The target is a bacterial toluene monooxygenase.

Target sequence: MMSEEVAGVYDRVGPVLQAGTVTNAIIAAIKDLNKDVMVVDRGAYVRVLVPQCCVVTRSAIEKHLGRPFRFPGELETVMSAFKGSLQLNQEDAAWRFAVRTRKSG

Starting binder: DSFSITIEFKGYTVRISVIASRKRLTINIEIYNKNGELVEEHTIILRKGQYEFEYEFELDGGIVVSEIVADIVDEDGNRHVIRFFIAIKEKQ

The predicted pose of the binder on its target:
């Protein structure tokens, strides 16, 4: 069923992650750090969506995983795709709604 | 260097299938509505040795897609841009 709200401006962003224990910890970390987290489970992979900006940190993942987490390497290993623009460093990741780039005047 | 991208629509579901060479590919997909506004942006990462990837998502039902742009960059920096011009008619 279609939602009539926000038609034409759908700004949810976030990663697509392979199902597994690491992904479960990442999802939990995202839920800790973001509001209105939507999780769409497709069996082999899980889509995670947050309005406008989705953020996750190494420390939040480690809290849920219970071990050191190689960031960003282990995130990149399980992330098969993402929606939005990704800003990634050694401590955190952020997926942001992309600015429109296709203007010809 | 050889790869294939297929984009299929079933109602509001978009299915993207990628068959690629043995190189790592980063595929940026931009979806524009009839007014030229960016309504969806996805990036697919196909790893070296991964020869297939299928990816599915739902469009908001109010979106009328006019153009999809696939911008593909391999691990060597080679770039390909593919444009798909389409329209999804409103529901009846």
């Amino acid at each position: 069923m279609m939602s009539e709200e926000v038609a034409g401006v759908y700004d949810r962003v976030g990663p697509v992650l392979q199902a597994g224990t690491v992904t479960n910890a990442i999802i939990a970390a995202i839920k800790d750090l973001n509001k209105d987290v939507m999780v769409v489970d497709r069996g082999a992979y899980v889509r995670v969506l947050v309005p406008q900006c989705c953020v996750v940190t190494r420390s939040a993942i480690e809290k849920h995983l219970g071990r050191p987490f190689r960031f960003p390497g282990e995130l990149e290993t399980v992330m098969s795709a993402f929606k939005g623009s990704l800003q990634l460093n050694q401590e955190d990741a952020a997926w942001r709604f992309a600015v429109r780039t296709r203007k010809s005047g | 260097d050889s790869f294939s991208i297929t984009i299929e629509f079933k109602g509001y579901t978009v299915r993207i299938s990628v068959i690629a060479s043995r190189k790592r590919l980063t595929i940026n997909i931009e979806i524009y509505n009839k007014n030229g506004e960016l309504v969806e942006e996805h990036t697919i990462i196909l790893r070296k040795g991964q020869y297939e990837f299928e990816y599915e998502f739902e469009l908001d039902g109010g979106i009328v897609v006019s153009e999809i742009v696939a911008d593909i960059v391999d691990e060597d920096g080679n770039r390909h841009v593919i444009r798909f011009f389409i329209a999804i008619k409103e529901k009846q």

All structures and outcomes here are computed, not measured, with each effect judged by comparing predicted interfaces.

Q: If you tried D60V in the binder, what outcome for binding would you anticipate?

A: Essentially no predicted change. Loop residue D60 only grazes target Y10, whereas valine packs against V9 and Y10. Binder E30, E41 and E67 also gain salt bridges to target arginines, but with no net benefit. The starting design remains the template, the best design so far.

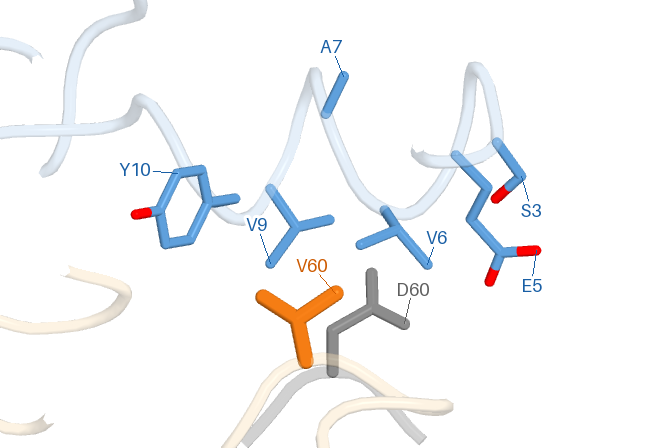
D60V near target V9 and Y10, with the old side chain gray, the new one orange and target residues blue. In every panel, a dashed line is a polar contact in that particular model; the text counts only contacts that most of the models share.

Q: Is binding lost with E30R and R47K?

A: No, a large gain is predicted, and this variant becomes the template. On strand 3, E30 has no stable contact, and arginine just brushes target R100. The binder's R47 hydrogen-bonds to the backbone of target E76, T77 and M79, and lysine keeps the last two. These contacts do not explain the gain.

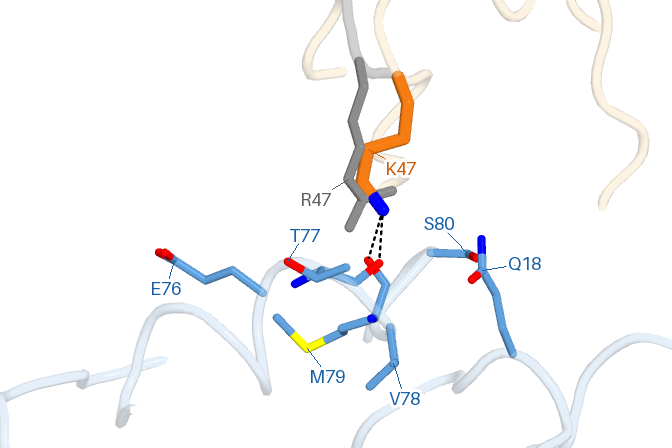
Binder R47K beside target E76, T77 and M79.

Q: Do E56D and E67K together raise affinity?

A: No, predicted affinity falls sharply. On strand 5, either acid at position 56 only skims target R42 and R47. On strand 6, E67K removes a salt bridge to target R102. That charge reversal is the likelier cause, though it is not tested alone.

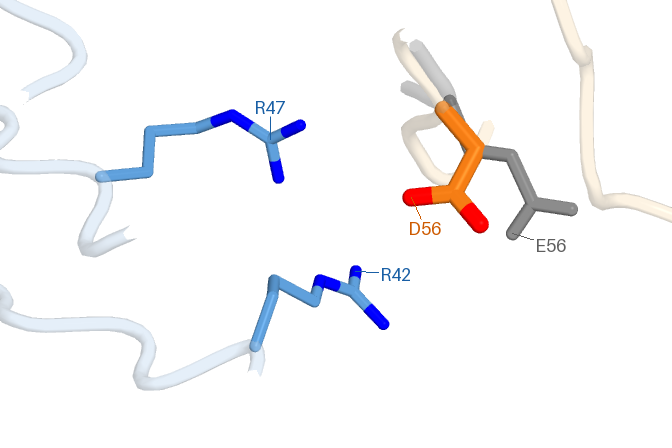
E56D with target R42 and R47.

Q: What would you expect from L38F?

A: A large predicted improvement, and a new template. Both residues at this loop position pack against target R100, although the leucine's backbone hydrogen bond to it disappears. Later models also place the ring against target F97 and V99, so its broader hydrophobic surface may explain the gain.

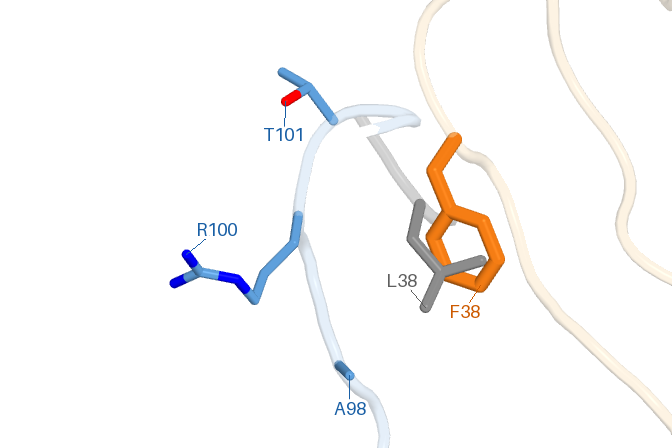
L38F alongside target A98, R100 and T101.

Q: Does binding suffer with R30Q and G62T?

A: No, it is predicted to improve, and both are carried forward. R30 has no lasting contact in the template, while glutamine packs on target R100, as binder E41 now does. Loop position 62 makes no steady contact either way. Removing a positive charge near R100 plausibly helps, but G62T may contribute.

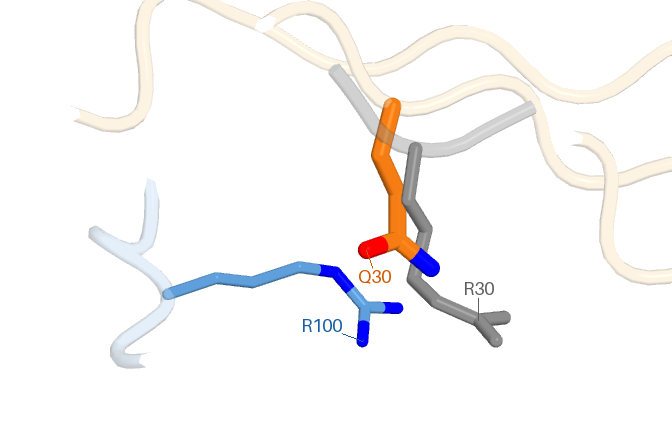
R30Q next to target R100.

Q: Is D60P a gain-of-affinity substitution?

A: No, predicted affinity is about the same, so the template stays. Proline packs against target Y10, where aspartate has no steady contact. As with valine, extra nonpolar contact from this loop brings no evident reward.

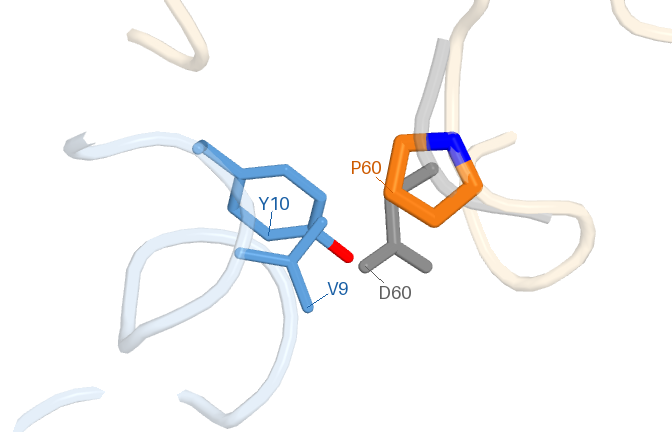
D60P near target V9 and Y10.

Q: If you tried E40Y with H42M, what would you anticipate?

A: A large predicted decline. Both sit on strand 4, which pairs with a target strand. Tyrosine packs on target Y10 and K83 but cannot keep E40's salt bridge to K83. Methionine touches K83 only lightly, where histidine packs against it. The binder also shifts, and its F38 leaves target F97. Either substitution could be responsible.

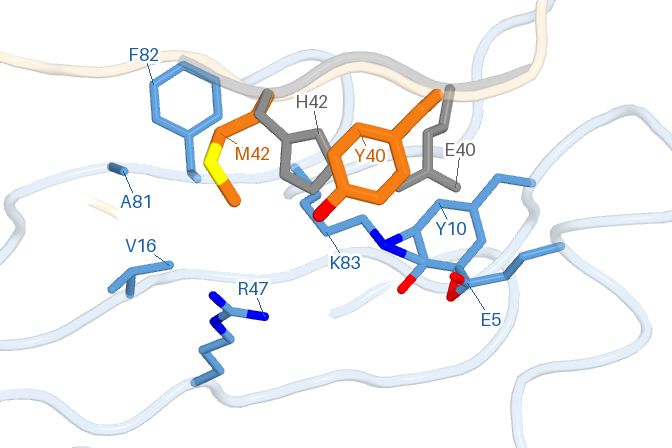
E40Y and H42M among target Y10, V16, A81, F82 and K83.

Q: Is binding lost with E40F and I44V?

A: Yes, the modelled loss is large. Phenylalanine likewise trades the salt bridge to target K83 for packing on Y10 and K83. Position 44 barely reaches target S80 and A81 with either side chain. Binder E41 and F53 also lose packing. The recurring loss of the salt bridge suggests that an aromatic ring cannot replace this charge.

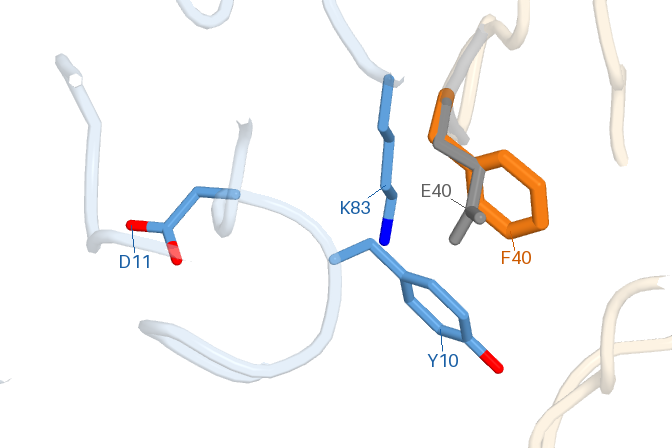
E40F with target Y10, D11 and K83.

Q: Does affinity rise with N28S and F57Q?

A: No, it is predicted to drop steeply. On strand 3, the shorter serine loses N28's hydrogen bond to target R100. On strand 5, position 57 swaps a faint contact with target R47 for one with Y10. Binder K47 also loses its bonds to target E76 and M79. F57 may support the binder's own fold, but the two effects are not separated.

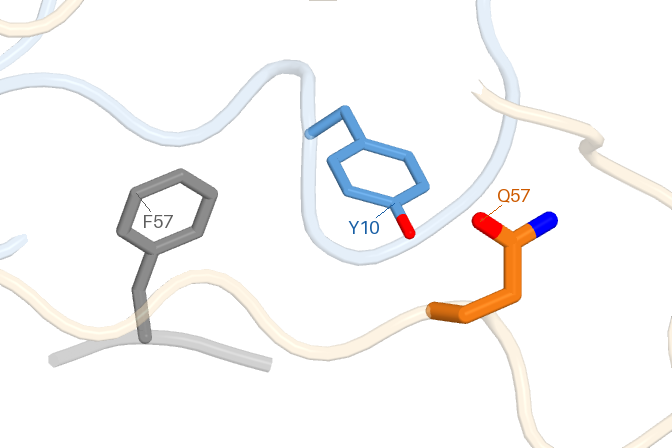
F57Q near target Y10, with the old binder overlaid on the new pose.

Q: What outcome would you expect from N28L with K47H?

A: Essentially no predicted change, and neither is kept. Leucine gives up the hydrogen bond to target R100. Histidine packs on target T77 and, of lysine's three backbone bonds, retains only that to M79. N28's hydrogen bond therefore looks dispensable, unless histidine compensates for it.

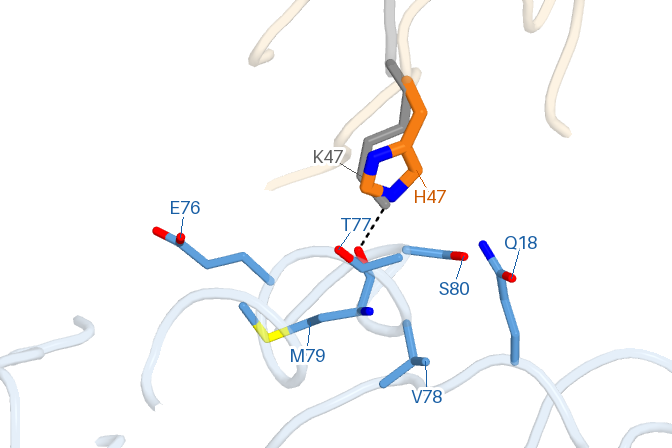
K47H beside target E76, T77 and M79.

Q: Does binding weaken with E54S and Y55Q?

A: Yes, a decline is predicted. On strand 5, E54 has only a glancing contact with target Y45, which serine loses. Y55 hydrogen-bonds to target R47 and packs on R47 and A81, whereas glutamine scarcely meets them. Losing the tyrosine probably matters more.

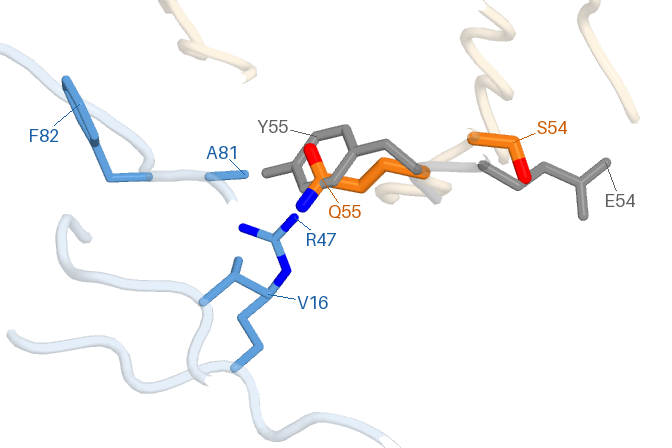
Y55Q and E54S near target V16, R47 and A81.

Q: Is V64G a gain-of-affinity substitution?

A: Yes, predicted affinity improves, and this variant becomes the template. Neither residue at this loop position contacts the target steadily. However, nearby binder D60 gains a backbone hydrogen bond with target G8 and packs on V9. Glycine's flexibility may let the loop settle there, even though binder E58 now lies near the like charge of target E4.

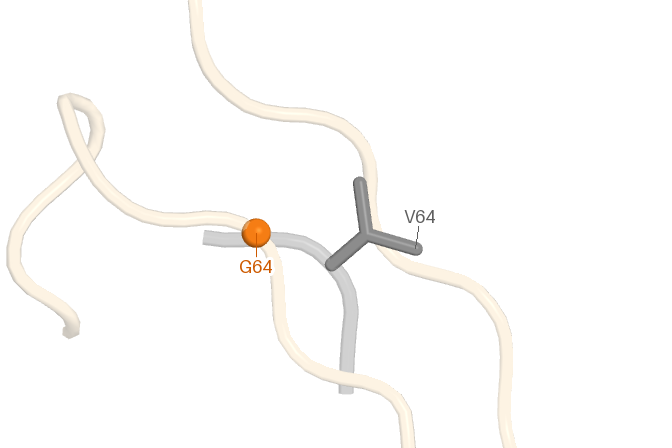
V64G, with no target residue close enough to be drawn.

Q: If you tried Y55F, what would you anticipate?

A: A predicted decline. Phenylalanine packs on target V16 and A81 but loses both the hydrogen bond and the packing with target R47. Binder F53 also leaves target Y45, and E56 loses its salt bridge to target R42. Only a hydroxyl is removed, so the ring alone appears insufficient. Given the glutamine variant, this site seems to favor ring and hydroxyl together.

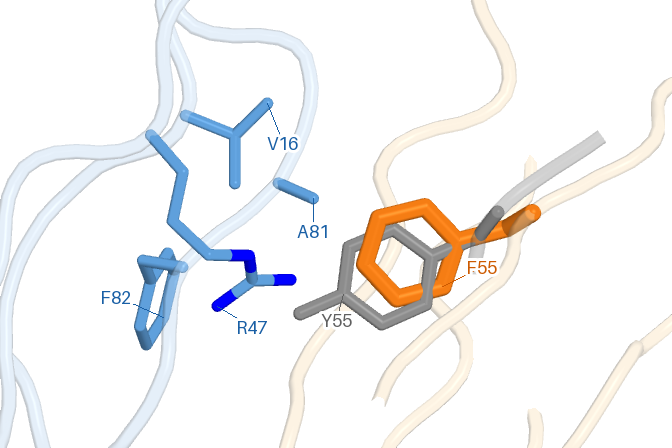
Y55F with target V16, R47 and A81.

Q: Is binding lost with N28P and E40R?

A: Yes, a severe loss is predicted. Proline drops the hydrogen bond to target R100 and may distort strand 3. Arginine replaces the salt bridge to target K83 with two positive charges side by side. Both could hurt, although the N28L variant tolerates losing that hydrogen bond, while every variant lacking E40 fares much worse.

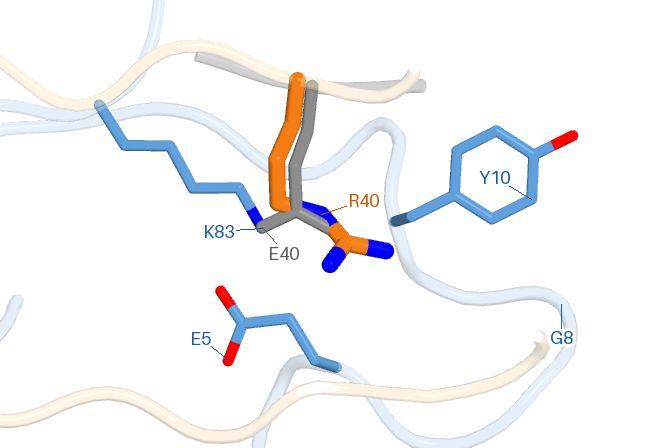
E40R near target Y10 and K83.

Q: Does V39I increase affinity?

A: No, computed affinity hardly moves, and valine stays. On strand 4, V39 lightly touches target Y10 and F97, while the larger isoleucine packs on Y10. Again, more contact with Y10 is not enough.

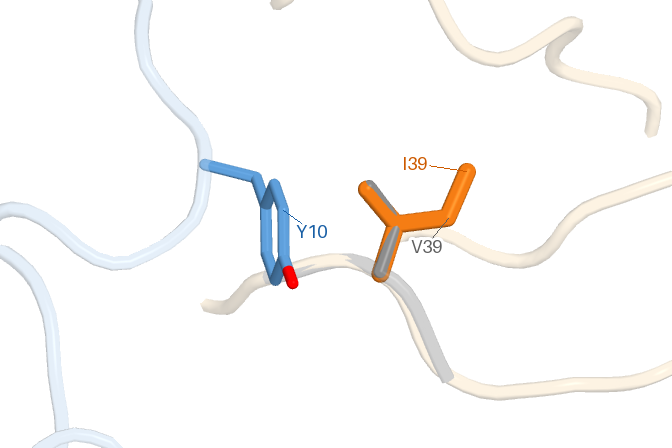
V39I beside target Y10.

Q: What would you expect from E41L with I45T?

A: A large predicted decline. On strand 4, E41 makes a backbone hydrogen bond with target G84 and a salt bridge to R100. Leucine keeps neither and only brushes F97 and A98. Position 45 still packs on target F82, but its backbone bond moves from S80 to F82. The binder shifts, suggesting that the strand pairing has slipped, through either substitution or both.

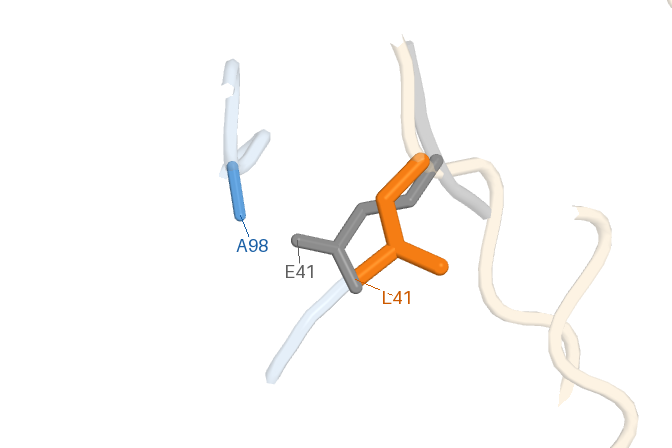
E41L near target A98, with the old binder overlaid on the new pose.

Q: Does binding suffer with F38I and F53W?

A: Yes, it is predicted to fall substantially. Isoleucine packs on target R100 and bonds to its backbone, much as leucine does, but gives up the ring's contacts with F97 and V99. On strand 5, tryptophan keeps F53's packing on target S80 but loses Y45. The result fits a preference for F38, though tryptophan may share the blame.

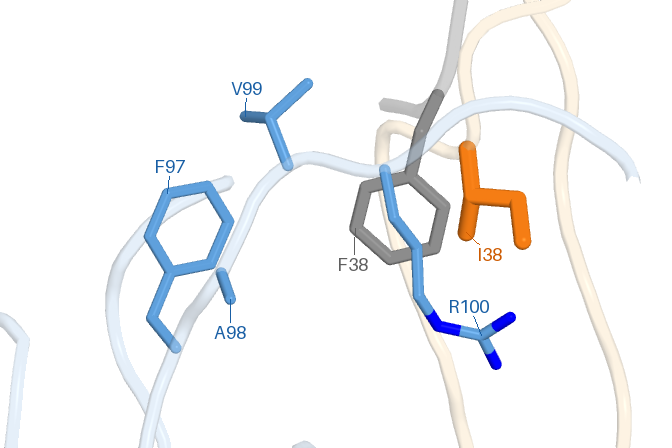
F38I with target F97, V99 and R100.

The best design overall is the last template, which carries E30Q, L38F, R47K, G62T and V64G and is predicted to bind far better than the start.

Final binder: DSFSITIEFKGYTVRISVIASRKRLTINIQIYNKNGEFVEEHTIILKKGQYEFEYEFELDGTIGVSEIVADIVDEDGNRHVIRFFIAIKEKQ

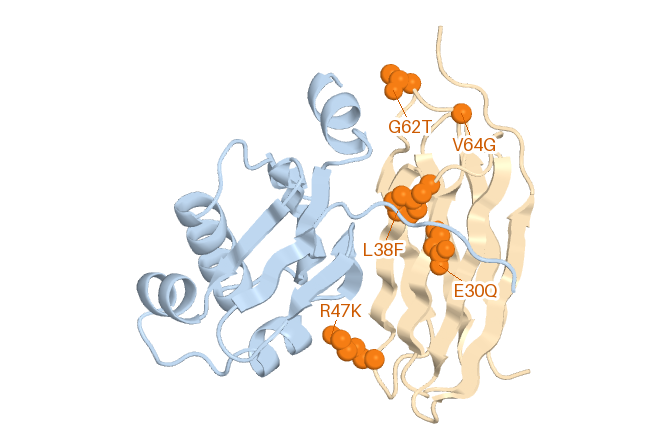
The final complex, with the target pale blue, the binder pale orange and the side chains that differ from the start as orange spheres.

For this target, the predictions favor a binder strand paired along residues S80 to G84, here through the backbones of binder E41, T43 and I45. They favor acids facing the target's positive residues: E40 for K83, E41 for R100 and E67 for R102. The support is strongest for E40, although each is replaced only alongside another substitution.

The clearest side-chain preferences are phenylalanine at binder position 38, against target F97, V99 and R100, and tyrosine at 55, hydrogen-bonded to target R47. Neutral glutamine at 30 appears to suit target R100, and glycine at 64 may help its loop reach target G8 and V9. Lysine at binder position 47 bonds to the backbone of target E76, T77 and M79, though histidine seems tolerated.

The predictions argue against neutralizing or reversing those acids, disturbing the strand pairing, or losing the ring at 38 or the hydroxyl at 55. Adding hydrophobic contact with target Y10 brings no predicted benefit by itself.